# Tuning a minibinder against SdpR

The target is the transcriptional repressor SdpR.

Target sequence: MRSVSLIFKALGDPTRREILRVLRERDLTPSELLERIHVTQPTLSHHLDILKRADLVEGTRKGQHILYTLNMGVFEMALEYLRTLTVQGDKNDR

Starting binder: SKDLKKLIAKLKEILDQADASINGDEKAYEKIIKYIKKNAKKLGPGEVLLAAVEIYEEIKKKSKKKKKKYKYSEKLDTKFLLEILDIIDEI

Every structure and binding outcome here comes from prediction, not measurement.

## Helix 4 and the target's arginines

Taken on its own, D86N appears to disfavor binding heavily in the prediction. The binder's Asp86 forms salt bridges with the target's Arg17 and Arg21. Asparagine keeps the shape but drops the charge, and the variant has no reliable pose, suggesting that this charge anchors the helix. The starting design stays the parent.

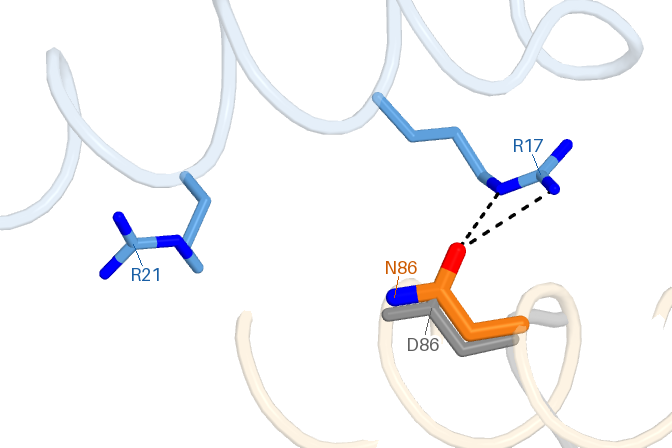
D86N beside the target's Arg17 and Arg21, with the old side chain gray, the new one orange and target residues blue. The close-ups each come from a single predicted structure, whose polar contacts are dashed; some don't hold up in repeat predictions, and the text doesn't count them.

With F80M and L82D in place, the binder is predicted to bind much more loosely. Its Phe80 touches the target's Leu79, while its Leu82 nestles among the target's Arg17, Leu20, Arg21 and Phe75. The variant cannot be placed with confidence. Burying a carboxylate against leucine and phenylalanine is a likely cost, though this step doesn't separate the mutations.

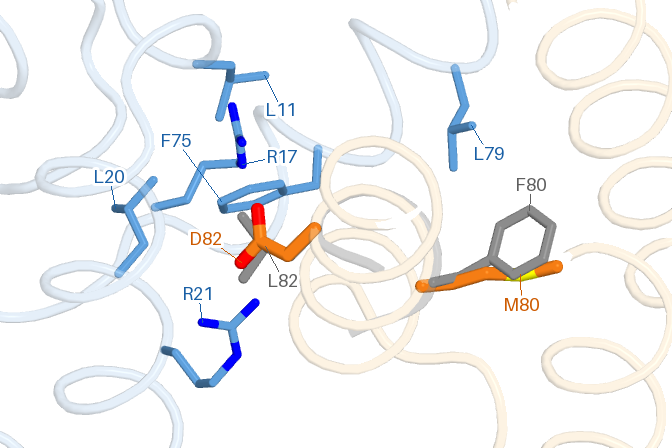
L82D and F80M laid onto the parent's pose, near the target's Leu20, Phe75 and Leu79.

Let's talk about V53I, K79D, L81Y and L82I. Together they badly hurt predicted binding. In the parent, Val53 on helix 3 meets the target's Leu82 and Arg83, Lys79 lies against the target's Arg24, and both mutated leucines touch the target's Phe75. Aspartate ought to suit an arginine, but reshaping three hydrophobic side chains may outweigh that. No dependable pose remains to check.

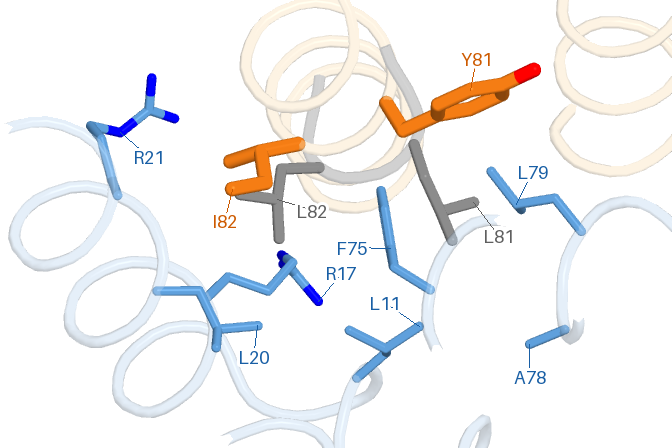
L82I and L81Y with the target's Leu20, Phe75 and Leu79.

## Around the target's Met72 and Glu76

Applied to this binder, E74L with D89N is predicted to be highly detrimental. The binder's Glu74 rests against the target's Met72, close to the like charge of the target's Glu76, and the binder's Asp89 pairs with the target's Arg17. The modelled complex becomes uncertain, perhaps because losing that salt bridge costs more than leucine can offer.

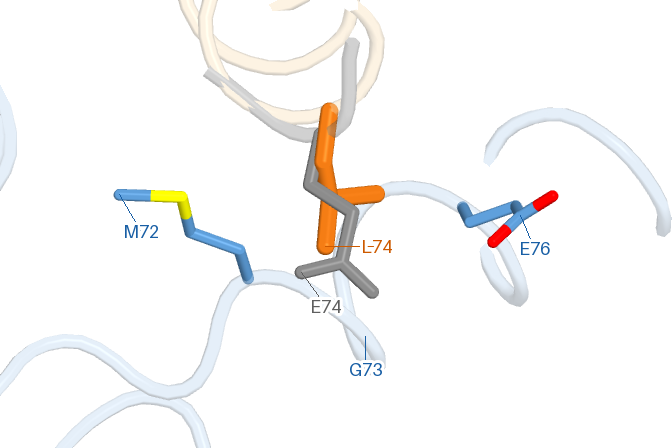
E74L near the target's Met72, Gly73 and Glu76.

All told, the E74Q variant is predicted to bind more strongly. The binder's Gln74 keeps the contact with the target's Met72 but no longer holds a negative charge near the target's Glu76. Relieving repulsion without changing size is the likely benefit. This variant becomes the parent.

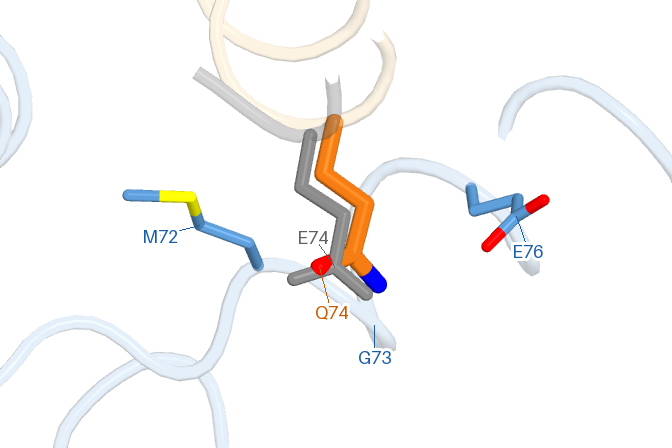
E74Q beside the target's Met72, Gly73 and Glu76.

## The hydrophobic face and its rim

For the variant with L49F, Q74D, L81F and D89A, predicted affinity falls steeply. The parent's Leu49 and Leu81 touch the target's Leu82 and Leu79, respectively. This step enlarges both, puts an acid back at binder position 74 and removes the salt bridge to the target's Arg17. Any of these could contribute, and no convincing pose emerges.

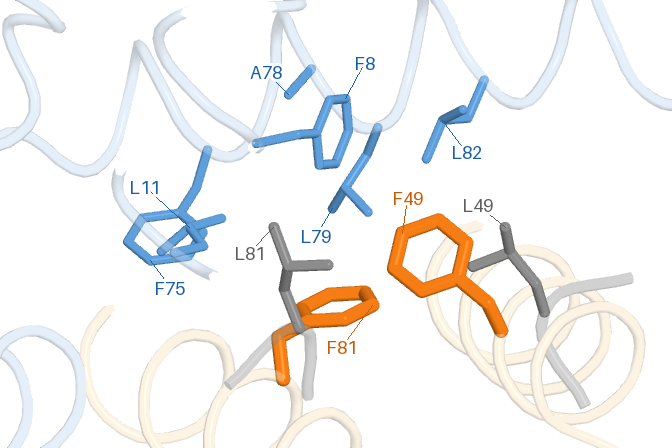
L49F and L81F with the target's Phe75, Leu79 and Leu82.

Taken as a set, E57D, K75V, D77E and L81A appear to disfavor predicted binding strongly, leaving no trustworthy pose. The parent's Glu57 pairs with the target's Arg83, its Lys75 makes a backbone hydrogen bond to the target's Arg24, and its Asp77 and Leu81 touch the target's Leu79. Alanine probably leaves a gap, and the acid at 77 still sits by the target's Glu76, but neither can be singled out.

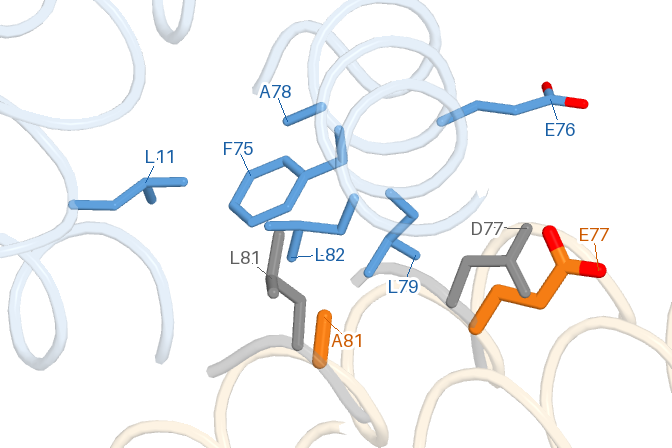
L81A and D77E near the target's Phe75, Glu76 and Leu79.

Once K5E, K69S, T78A and K79Q are introduced, the binder is expected to bind more tightly. Its positions 5 and 69 make no lasting target contact before or after. Ala78 keeps threonine's contact with the target's Phe75 but gives up the one with Arg24. The binder's Gln79 now hydrogen-bonds to that arginine, and its Lys75 also settles against it. Offering arginine an acceptor in place of another positive charge plausibly helps, though the credit belongs to the group. All four carry forward.

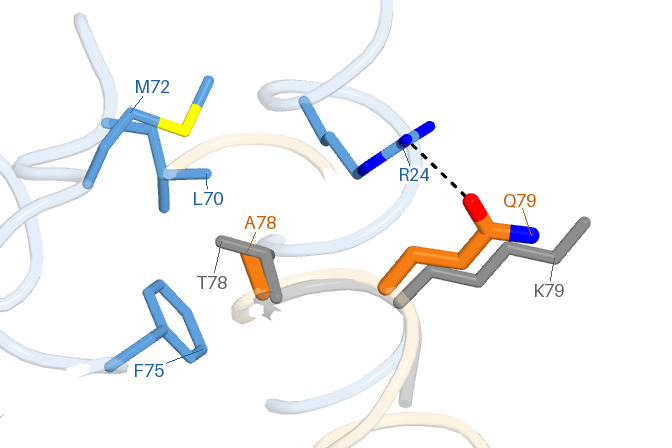
T78A and K79Q with the target's Arg24, Met72 and Phe75.

Next, consider E57Q with L82F. The pair sharply hurts predicted binding. The binder's Gln57 still touches the target's Arg83 but cannot form the salt bridge. Its Phe82 keeps the target's Leu20, Arg21 and Phe75 while losing Arg17. The lost charge, a poorly fitting ring or both may be responsible, and the parent stands.

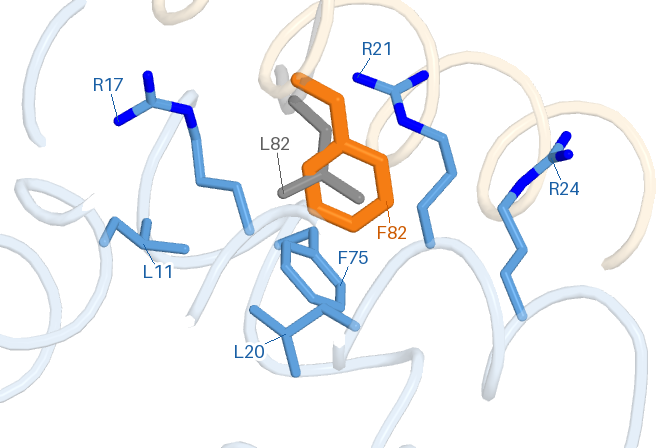
L82F among the target's Arg17, Leu20, Arg21 and Phe75.

Applied to the parent, Y56F is predicted to be detrimental. This helix 3 residue touches the target's Leu79 with either ring, so the contacts don't explain the loss. The tyrosine hydroxyl may suit the polar surroundings better, and Tyr56 stays.

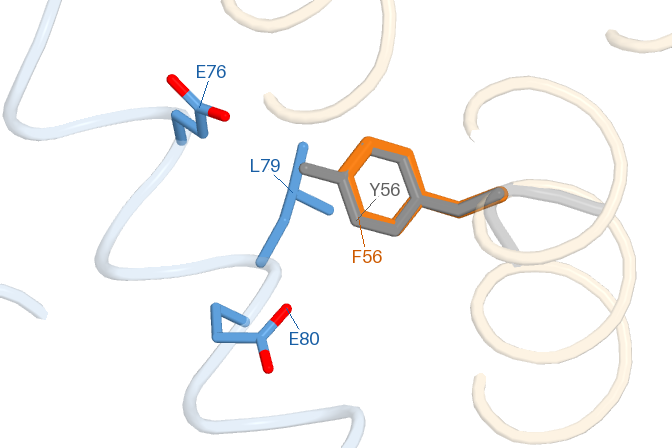
Y56F beside the target's Glu76, Leu79 and Glu80.

## The patch around the target's Arg17 and Arg21

All told, the variant with Y56M, Q79D, L82F and L85K is predicted to bind far more weakly. It removes the binder's ring from the target's Leu79, replaces the glutamine bonded to the target's Arg24 and again enlarges the binder's Leu82. Lys85 also brings positive charge to where leucine met the target's Leu11 and Arg17. That looks a poor match, but the pose is too uncertain to apportion blame.

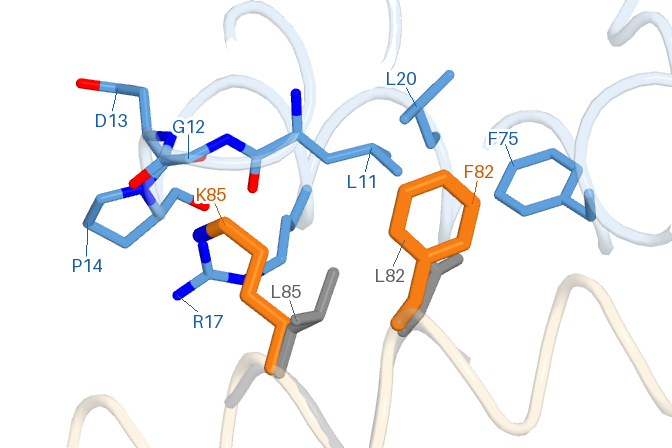
L82F and L85K laid onto the parent's pose, near the target's Leu11, Arg17 and Phe75.

For the D86K variant, predicted affinity drops sharply, and no reliable pose is found. Lysine replaces the binder's salt bridges to the target's Arg17 and Arg21 with a like charge. Since neutral asparagine also fares badly, the simplest reading is that this position needs its acid.

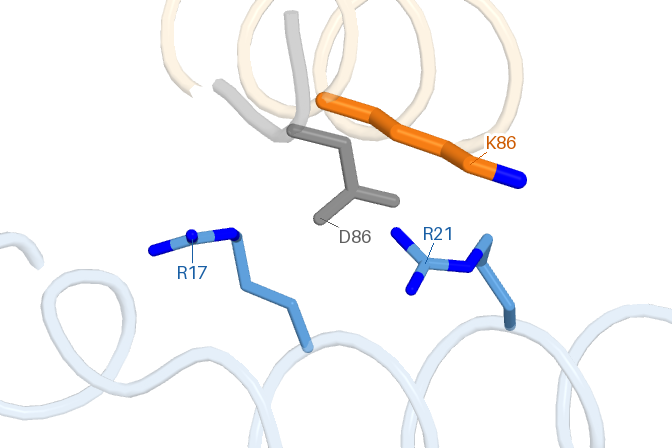
D86K next to the target's Arg17 and Arg21.

Taken together, E57D, L82F, E83K and D86N appear to disfavor binding greatly, with no credible modelled pose. The step shortens the acid paired with the target's Arg83, enlarges the binder's Leu82 and turns its Glu83, which only grazes the target's Arg21, positive. D86N is already costly alone, so this says little about the others.

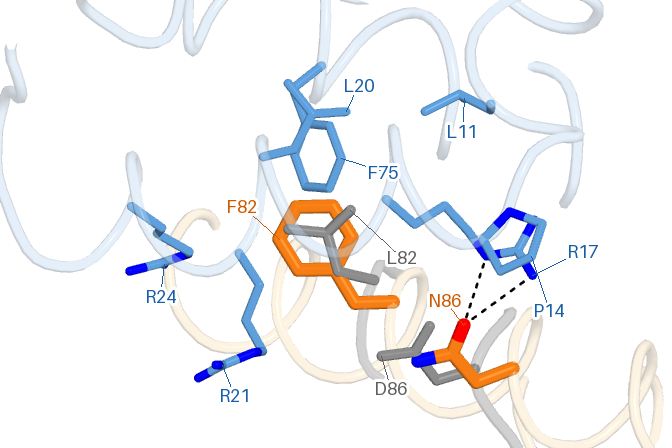
L82F and D86N with the target's Arg17, Arg21 and Phe75.

With E83D and L85M in place, the binder is predicted to bind much more tightly. Its shorter Asp83 forms a salt bridge with the target's Arg21. Its Met85 keeps the target's Leu11 and trades Arg17 for Phe8, a good partner for a flexible nonpolar chain.

Elsewhere, the binder's Leu81 reaches the target's Leu11, its Leu82 gains a backbone hydrogen bond to Arg21, and its Asp89 nestles against Arg17. Its Lys75 stops leaning on the target's Arg24 and Met72. The helix seems to reseat slightly, so neither mutation gets sole credit. This variant is the new parent.

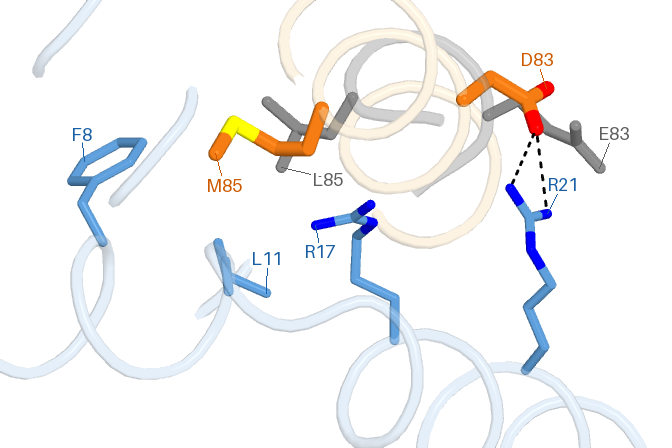
L85M and E83D with the target's Phe8, Leu11, Arg17 and Arg21.

## Along the target's Phe8, Leu11 and Phe75

Now for Q74V, L76D, M85W and D89F. In combination they hurt predicted binding. The binder's Leu76 only brushes the target's Arg24, whereas Asp76 forms a salt bridge with it and touches Met72. Trp85 keeps methionine's partners and adds the target's Leu82, and the binder's Asp77 and Ala78 also gain contacts.

Against that, Val74 leaves the target's Met72, and Phe89 exchanges the target's Arg17 salt bridge for a touch on Gly12. Hydrogen bonds from the binder's Tyr70 to the target's Glu76 and from its Lys75 backbone to Arg24 disappear, as does its Leu82 contact with Phe75. These losses apparently outweigh the gains.

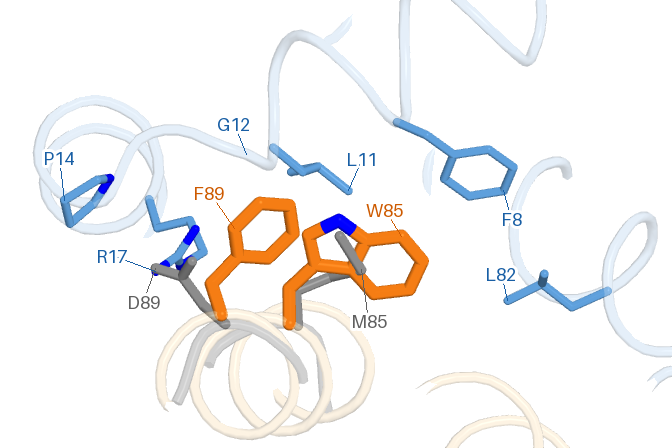
M85W and D89F with the target's Phe8, Leu11, Gly12 and Arg17.

Applied together, Q74E, A78L, F80Y and L81F are predicted to be very detrimental. The binder's Leu78 adds the target's Arg24 and Met72, and its Phe81 adds the target's Phe8 and Leu82. Glu74 still touches the target's Met72 but restores the acid, while Tyr80 loses a faint contact with the target's Leu79. The binder's Tyr70, Asp77 and Leu82 also let go of the target's Glu76, Leu79 and Phe75, respectively. Larger side chains may be gaining contacts by displacing their neighbors.

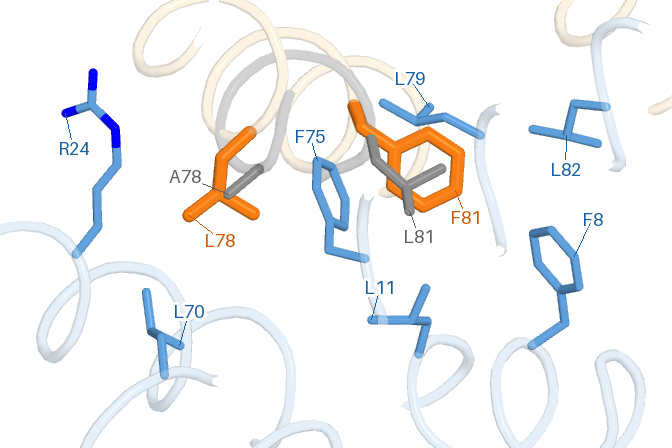
L81F and A78L with the target's Phe8, Arg24, Phe75 and Leu79.

All told, the variant with D77V and L81I is expected to bind more weakly. The binder's Val77 removes a like charge near the target's Glu76 and touches that residue, Phe75 and Leu79. Its Ile81 keeps the target's Phe75 and Leu79 but misses Leu11. That lost reach may matter, as may adding two beta-branched residues to a helix. The parent is kept.

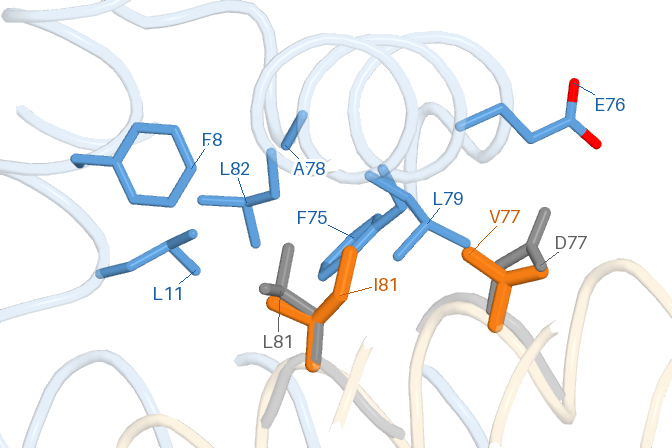
L81I and D77V with the target's Leu11, Phe75, Glu76 and Leu79.

## What SdpR wants from a binder

The best design carries K5E, K69S, E74Q, T78A, K79Q, E83D and L85M. It has a confidently modelled interface and is predicted to bind far better than the start.

Final binder: SKDLEKLIAKLKEILDQADASINGDEKAYEKIIKYIKKNAKKLGPGEVLLAAVEIYEEIKKKSKKKKKSYKYSQKLDAQFLLDIMDIIDEI

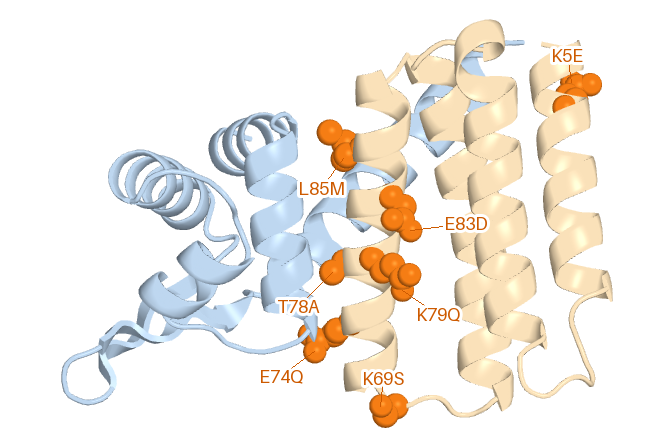
The final complex, with the target pale blue, the binder pale orange and side chains that differ from the start as orange spheres.

The predictions favor acids facing the target's Arg17 and Arg21. The binder's Asp86 has the clearest support, flanked by Asp83 and Asp89. Near the target's Glu76 and Arg24, they favor neutral glutamines at binder positions 74 and 79, though only the former is tested alone.

For the hydrophobic surface formed by the target's Phe8, Leu11, Leu20, Phe75 and Leu79, they favor modest nonpolar side chains: the binder's Ala78, Leu81, Leu82 and Met85. On helix 3, the binder's Leu49, Leu50, Val53 and Glu57 cover the target's Leu82, Arg83 and Thr86, and tyrosine is preferred to phenylalanine at position 56.

The predictions argue against neutralizing or reversing the binder's Asp86 and against an acid at its position 74. Variants that replace its Leu81, Leu82 or Asp89 all fare worse, although always alongside other mutations. Be wary of added bulk, since extra contacts here can come with weaker predicted binding.